# Mutating a nanobody against a BON domain protein

The starting design is a 118-residue nanobody that rests its CDR3 loop and one framework face against a BON domain-containing protein from a Chloroflexota bacterium. All structures and binding effects here are computed, not measured, and may be mistaken.

Target: MTMTNETVYVPTDEDILESLHTLVRSHDQVRLSRSYFTYTVVSGVVKLVGNVKTPIVRRAFKDGVLQLAGVSAVDDTELYDDETILWAVGKVLPFGIRARLNHGAVALSGALPAGASAEEIVANVGEIPGVRLVTFN

Starting nanobody: QVQLVEYGGGSVQAGGYLRLSCVASGSSFMAYAMGWYRQAPGKERELVASITVLGFPLYADSVKGRFTISRDNAKNTVYLQMNSLKPEDTAVYYCAAGEGISVLDLYWGQGTQVTVSS

This is the structural model for those sequences.
């Protein structure tokens, strides 16, 4: 069996993965979050899992991956950003409780208002997609 | 530290309009993501609108086309223009801010009442 000179090279999943490494290394705002996400490649589909800082960075990461040779699709349904998580935290947080957020780690502090349960607050915050850890000082 | 103070609440008839403002004090206001929540009696708190540091807005479906969020960095102020108001818009409206780039700290205003009568 012989391949013709007209056979178009299609990047392998390993080739795509190397391009992904290079993309992440070269994009400052994505690289800042490198310790907080992973990626895999299966048959030209890239899955992104983890946490970045903003919706703009999340979109740029997805779009950059879609531009790589051999990539047919990006699954970013498990890629999250702190800004979106922050707004979701605000929906469930009692007034007077502060939240500090770093790549899905949420540190809560402040005086509990009357009738509030720390355990319930921690549970509600912990159910937010992209939250990895909740602490209460 | 960021302190947020809301202004512009009040009573209005259905179909009317109000403009809320939230004045932020503290350094580095231009680095903040800002948002408006509301909470009606007996209802869960709802994110109404948010605006990124670069001015990119996001809206709840219930207010799209009627409400507009904007920011004026020279005045350290974020606005919520509320048009075509409905009785279901009646709520306490809260300004909120995320401060910081590496670590986001959530800050709240005290709230301002909006009442829309039929």
């Amino acid at each position: 069996m012989t391949m013709t000179n007209e056979t178009v090279y299609v990047p392998t999943d390993e080739d795509i993965l190397e391009s992904l490494h290079t993309l992440v290394r070269s994009h400052d705002q994505v690289r800042l979050s490198r310790s907080y996400f992973t990626y895999t490649v299966v048959s030209g589909v890239v899955k992104l899992v983890g946490n970045v800082k903003t919706p703009i960075v999340r979109r740029a990461f997805k779009d950059g991956v879609l531009q790589l040779a051999g990539v047919s699709a990006v699954d970013d349904t498990e890629l999250y950003d702190d800004e979106t998580i922050l707004w979701a935290v605000g929906k469930v947080l009692p007034f007077g409780i502060r939240a500090r957020l770093n790549h899905g780690a949420v540190a809560l502090s402040g005086a509990l208002p009357a009738g509030a349960s720390a355990e319930e607050i921690v549970a509600n915050v912990g159910e937010i997609p992209g939250v990895r850890l909740v602490t209460f000082n | 530290q960021v302190q947020l103070v809301e202004y512009g609440g009040g009573s209005v008839q259905a179909g009317g309009y109000l403009r809320l403002s939230c004045v932020a004090s503290g350094s580095s206001f231009m680095a903040y993501a800002m948002g408006w929540y509301r909470q009606a009696p007996g209802k869960e708190r709802e994110l109404v609108a948010s605006i990124t540091v670069l001015g990119f807005p996001l809206y709840a479906d219930s207010v799209k086309g009627r409400f507009t969020i904007s920011r004026d960095n020279a005045k350290n102020t974020v606005y919520l223009q509320m048009n075509s108001l409905k009785p279901e818009d009646t709520a306490v409206y809260y300004c909120a801010a995320g401060e910081g780039i590496s670590v986001l700290d959530l800050y709240w205003g005290q709230g301002t009442q909006v009442t829309v009568s039929s």

Numbering runs sequentially along each chain, without an antibody scheme. The nanobody's A33, Y37, L47 and S50 surround target W87, while its Y94 and W108 meet target F95. In CDR3, L104 and L106 touch target L86 and form backbone hydrogen bonds with a target strand, and D105 makes a salt bridge with target R100.

Each step mutates the best design so far, called the reference.

## Step 1: L54->R/L106->A

After L54->R/L106->A, predicted binding deteriorates sharply. In the reference, CDR2's L54 touches target I56 and L106 touches target L86. The variant has no reliable pose. Putting a charge at one hydrophobic contact and shrinking the other could each be costly.

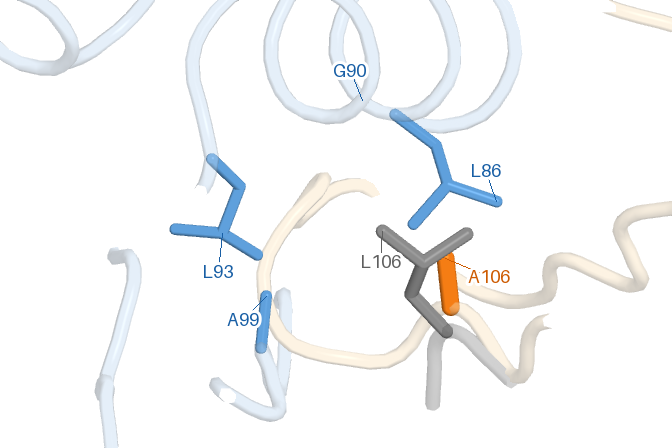
L106->A laid onto the earlier pose near target L86 and A99, with the old side chain gray, the new one orange and target residues blue. The close-ups each come from a single predicted structure, whose polar contacts are dashed; some don't hold up in repeat predictions, and the text doesn't count them.

## Step 2: V103->S/L104->I

The nanobody bearing V103->S/L104->I is predicted to stick better than the reference. S103 keeps valine's contact with target R100 but leaves N102. I104 leaves target E83 while retaining D82, L86 and the backbone bond to L101. Nanobody F56 also reaches target I56. The loop may settle more comfortably, though neither mutation can be credited alone. Both carry forward.

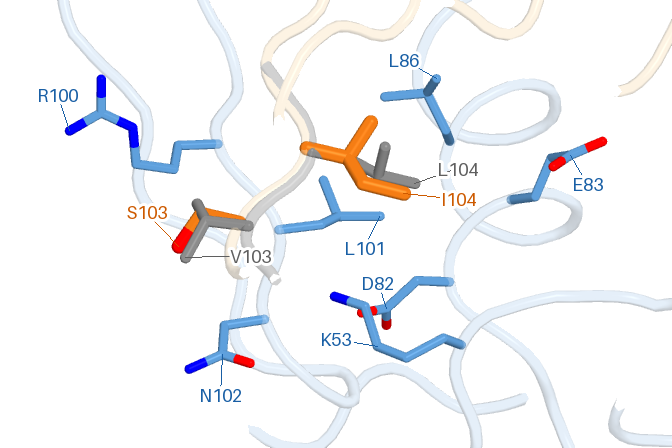
V103->S/L104->I beside target D82, L86, R100 and L101.

## Step 3: S102->N/D105->Y

After S102->N/D105->Y, computed affinity is much lower. The reference bonds to target K53 through the backbone of S102 and pairs D105 with target R100. The variant cannot be placed with confidence, but tyrosine's inability to form that salt bridge is a plausible cause.

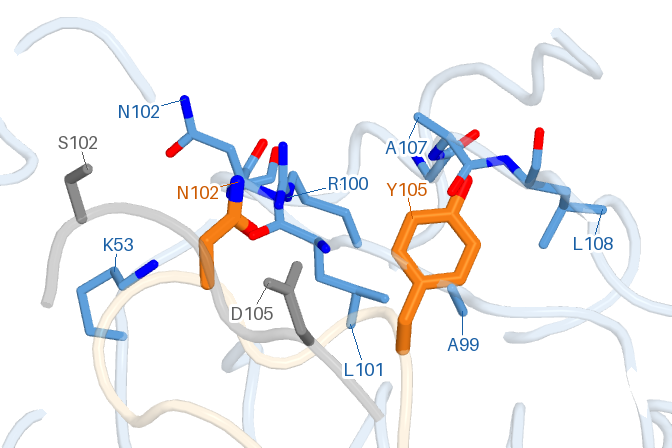
S102->N/D105->Y laid onto the earlier pose near target K53 and R100.

## Step 4: L106->V

The L106->V form is predicted to perform far worse than the reference, and no dependable pose emerges. Valine is still hydrophobic, but it is shorter and branches next to the backbone. Leucine's reach toward target L86 probably matters, which also fits step 1.

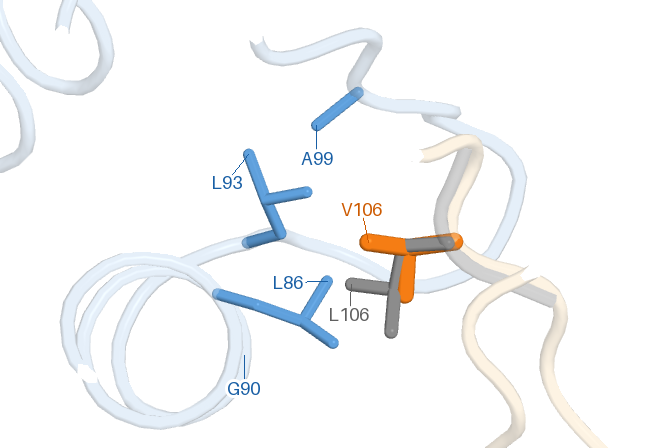
L106->V among target L86, G90, L93 and A99.

## Step 5: S50->D

S50->D is modelled as unfavorable. This CDR2 serine lies against target W87, and aspartate keeps that contact while adding a hydrogen bond. Elsewhere, nanobody Y32 gains target T54 and I104 loses target D82. The new bond may not repay the cost of partly burying a charge.

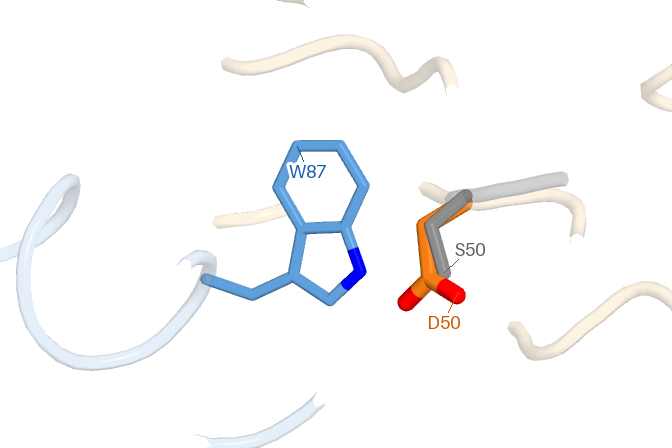
S50->D next to target W87.

## Step 6: T52->S/D105->E

Predicted binding improves after T52->S/D105->E. In CDR2, T52 rests on target I56, whereas serine only grazes I56 and E83. The longer E105 preserves the salt bridge to target R100, and nanobody I104 trades packing against target D82 for L101. Less crowding at 52 or better charge geometry at 105 could be responsible. Both mutations join the reference.

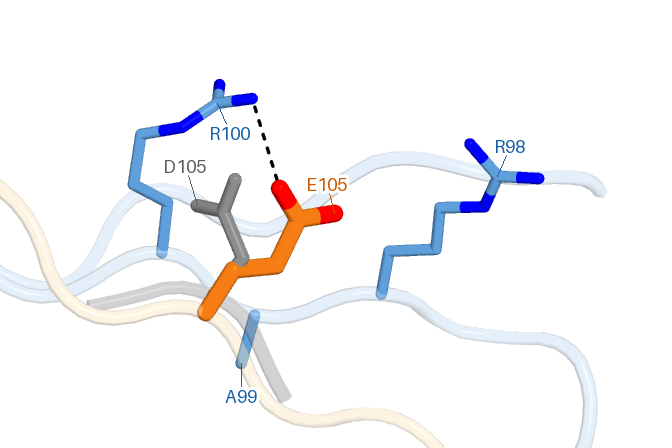
D105->E beside target R98, A99 and R100.

## Step 7: F56->I/L104 restored by I104->L

The nanobody bearing F56->I/I104->L is expected to stick about as well as the reference. Either side chain at CDR2 position 56 touches the target's I56. Leucine at 104 keeps target L86 and the backbone bond to L101, and regains D82. These hydrophobic swaps seem tolerated together, but neither is kept.

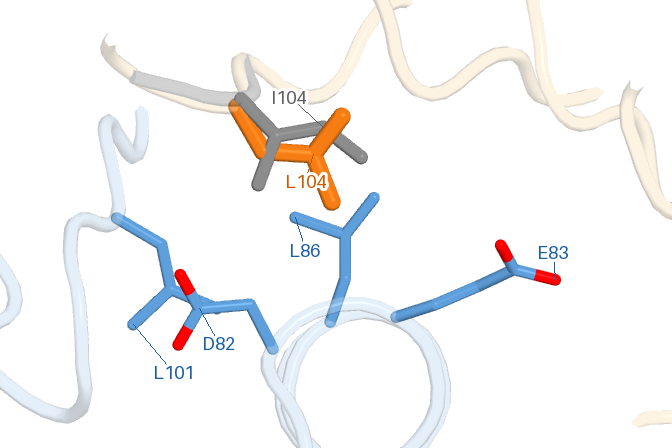
I104->L among target D82, E83, L86 and L101.

## Step 8: G35->A/L106->W

After G35->A/L106->W, predicted affinity is far lower, with no trustworthy pose. G35 in CDR1 only brushes target W87. An added methyl could crowd that spot, or tryptophan could be too large for leucine's place beside target L86.

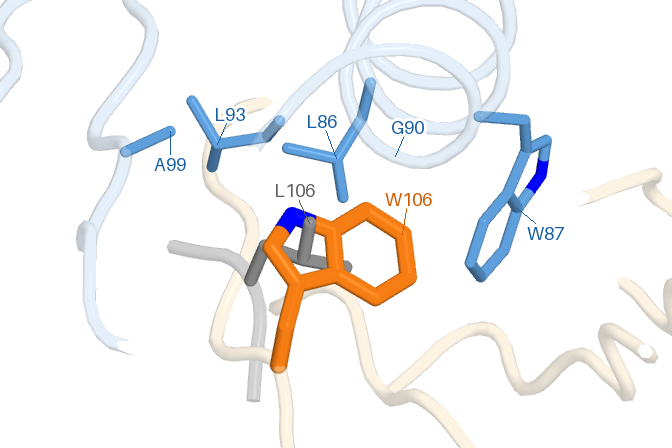
L106->W laid onto the earlier pose near target L86, W87 and A99.

## Step 9: S50->Y

The S50->Y form performs worse than the reference in the model. Tyrosine retains target W87 and reaches E83, while nanobody A96 and L106 also meet W87. However, A33 loses target E83, I104 stops packing against target L101, and L106 loses its backbone bond to target A99. The large ring may nudge CDR3 away from the strand.

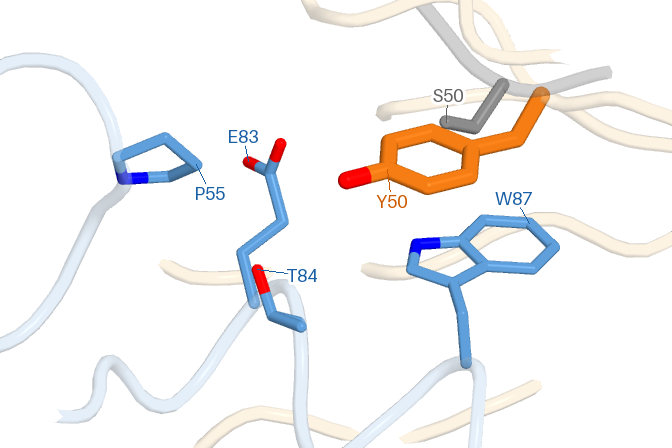
S50->Y near target E83, T84 and W87.

## Step 10: S52->I

S52->I is computed to be strongly unfavorable. Isoleucine presses against target I56 and E83, which serine only skims. Nanobody Y32 gains target T54, while I104 loses its packing against target L101. These contacts hardly explain so large a drop, though hydrophobic bulk beside the target's acidic E83 may fit poorly.

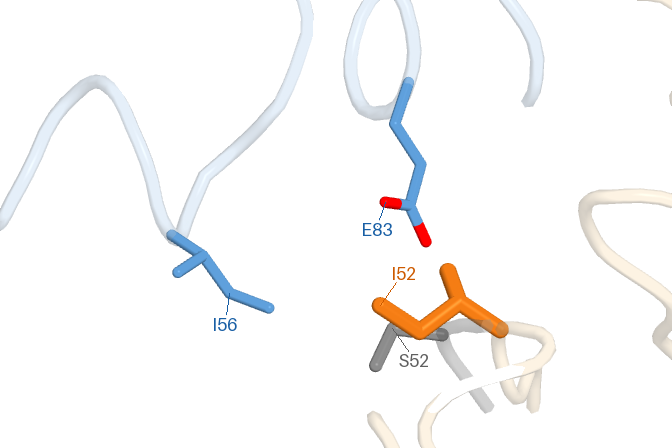
S52->I beside target I56 and E83.

## Step 11: G98->I

Predicted binding improves after G98->I. This CDR3 glycine scarcely reaches target L86 and W87, but isoleucine lies against both, and against E83, probably filling a gap over the helix. Nanobody S103 shifts from target R100 to D82 and bonds to the backbone of target K53. R45 gains target K91, while A33 gives up target E83 and W87. I98 carries forward.

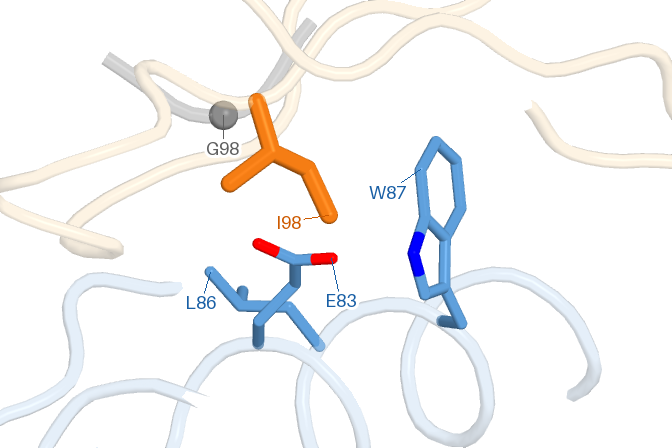
G98->I beside target E83, L86 and W87.

## Step 12: I104->K/E105->V

The nanobody bearing I104->K/E105->V is predicted to stick far worse than the reference. Both original residues contact target R100. No convincing pose remains, but removing that arginine's acidic partner while placing a positive charge nearby could turn attraction into repulsion.

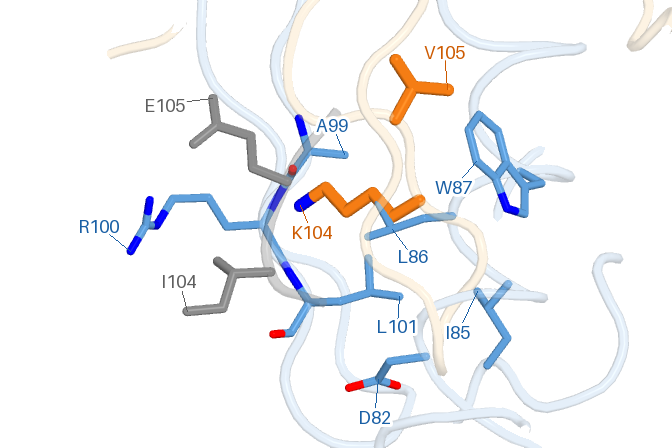
I104->K/E105->V laid onto the earlier pose near target D82, L86 and R100.

## Step 13: S50->Y/S103->T

After S50->Y/S103->T, computed affinity is about the same. Y50 stays on target W87, while T103 exchanges serine's contacts with target K53, D82 and E83 for R100. Tyrosine's earlier penalty is not apparent, perhaps because I98 or T103 alters the fit. The reference stands.

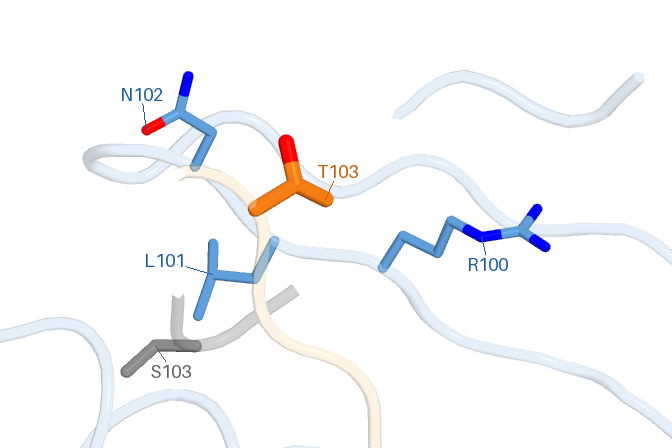
S103->T near target R100 and N102, with the old nanobody laid onto the new pose.

## Step 14: F56->I/E105->D

The F56->I/E105->D form is expected to perform worse than the reference. Nanobody position 56 makes no lasting contact with either side chain. D105 still touches target R100 but loses the salt bridge, and S103 loses target K53, D82 and E83. Aspartate makes that bridge in earlier designs, so its shorter reach may matter only in the present loop arrangement.

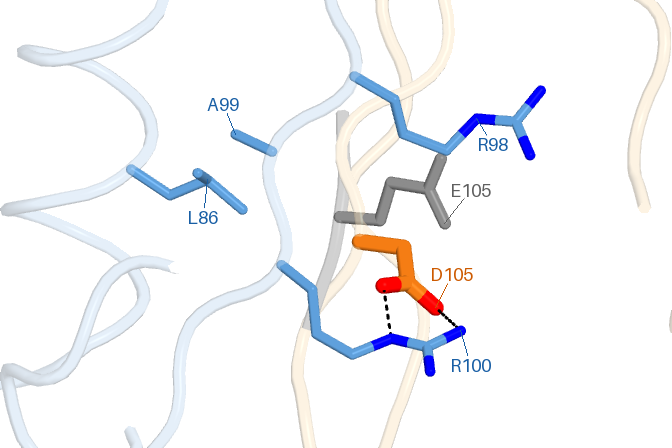
E105->D near target R98, A99 and R100.

## Step 15: I98->R

I98->R is predicted to be highly unfavorable. Arginine keeps isoleucine's contacts with target E83, L86 and W87, even adding a salt bridge to E83. Meanwhile, nanobody L54 loses target I56, and S103 loses target K53 and D82. A long, charged side chain probably suits this largely hydrophobic space poorly.

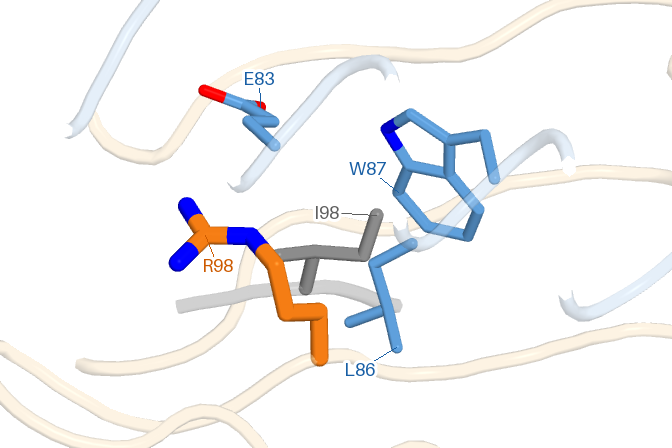
I98->R beside target E83, L86 and W87.

## Step 16: M34->L

Predicted binding remains comparable after M34->L. Both side chains at this CDR1 position make only glancing contact with target W87, so the interface probably changes little. Methionine stays.

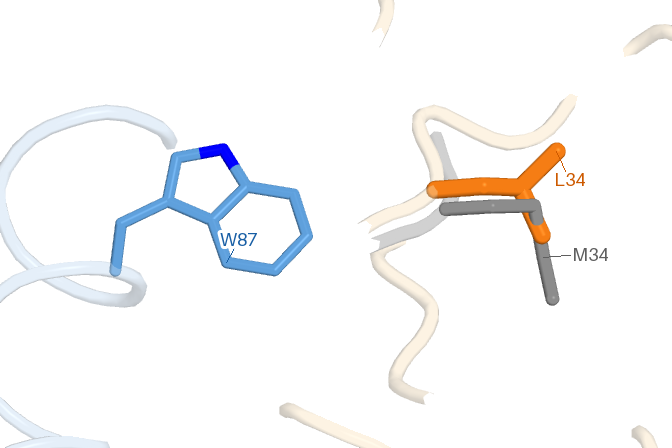
M34->L near target W87.

## Step 17: I101->L/S103->I

The nanobody bearing I101->L/S103->I is modelled to stick about as well as the reference. CDR3 position 101 remains on the fringe, near target K53. I103 trades serine's contacts with target K53, D82 and E83 for R100 and N102, possibly an even exchange. Neither mutation is kept.

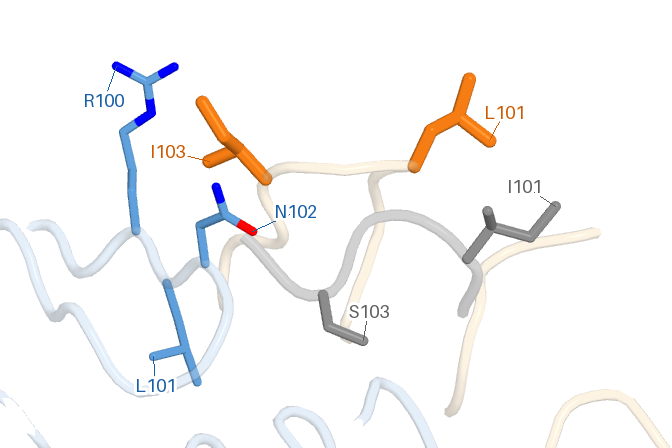
I101->L/S103->I with target R100, L101 and N102, the old nanobody laid onto the new pose.

## The result: T52->S/G98->I/V103->S/L104->I/D105->E

The best design comes from step 11 and includes the mutations of steps 2 and 6. It is predicted to bind far better than the start, with a confidently modelled interface.

Final nanobody: QVQLVEYGGGSVQAGGYLRLSCVASGSSFMAYAMGWYRQAPGKERELVASISVLGFPLYADSVKGRFTISRDNAKNTVYLQMNSLKPEDTAVYYCAAIEGISSIELYWGQGTQVTVSS

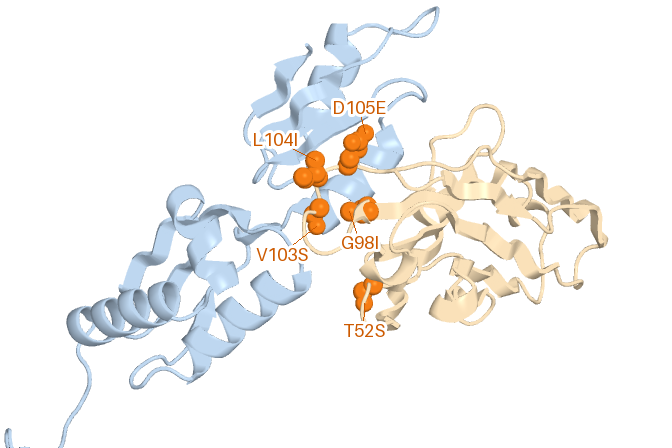
The final complex, with the target pale blue, the nanobody pale orange and the mutated side chains as orange spheres.

## What this target wants

The predictions favor hydrophobic cover over target L86 and W87, supplied by isoleucine at nanobody position 98 and leucine at 106. Along the target strand, they favor isoleucine or leucine at 104, with its backbone bonded to target L101, and an acid at 105, preferably glutamate in the final setting, facing target R100. Framework residues Y37, R45, L47, Y94 and W108, never varied here, cover the target from W87 to F95.

Small serines suit nanobody positions 50 and 52, while 103 accepts several side chains. The predictions argue against resizing L106, removing the acid at 105, or placing aspartate at 50, isoleucine at 52 or arginine at 98. Near target W87, an added hydrogen bond or salt bridge does not appear to make up for a poorly placed charge.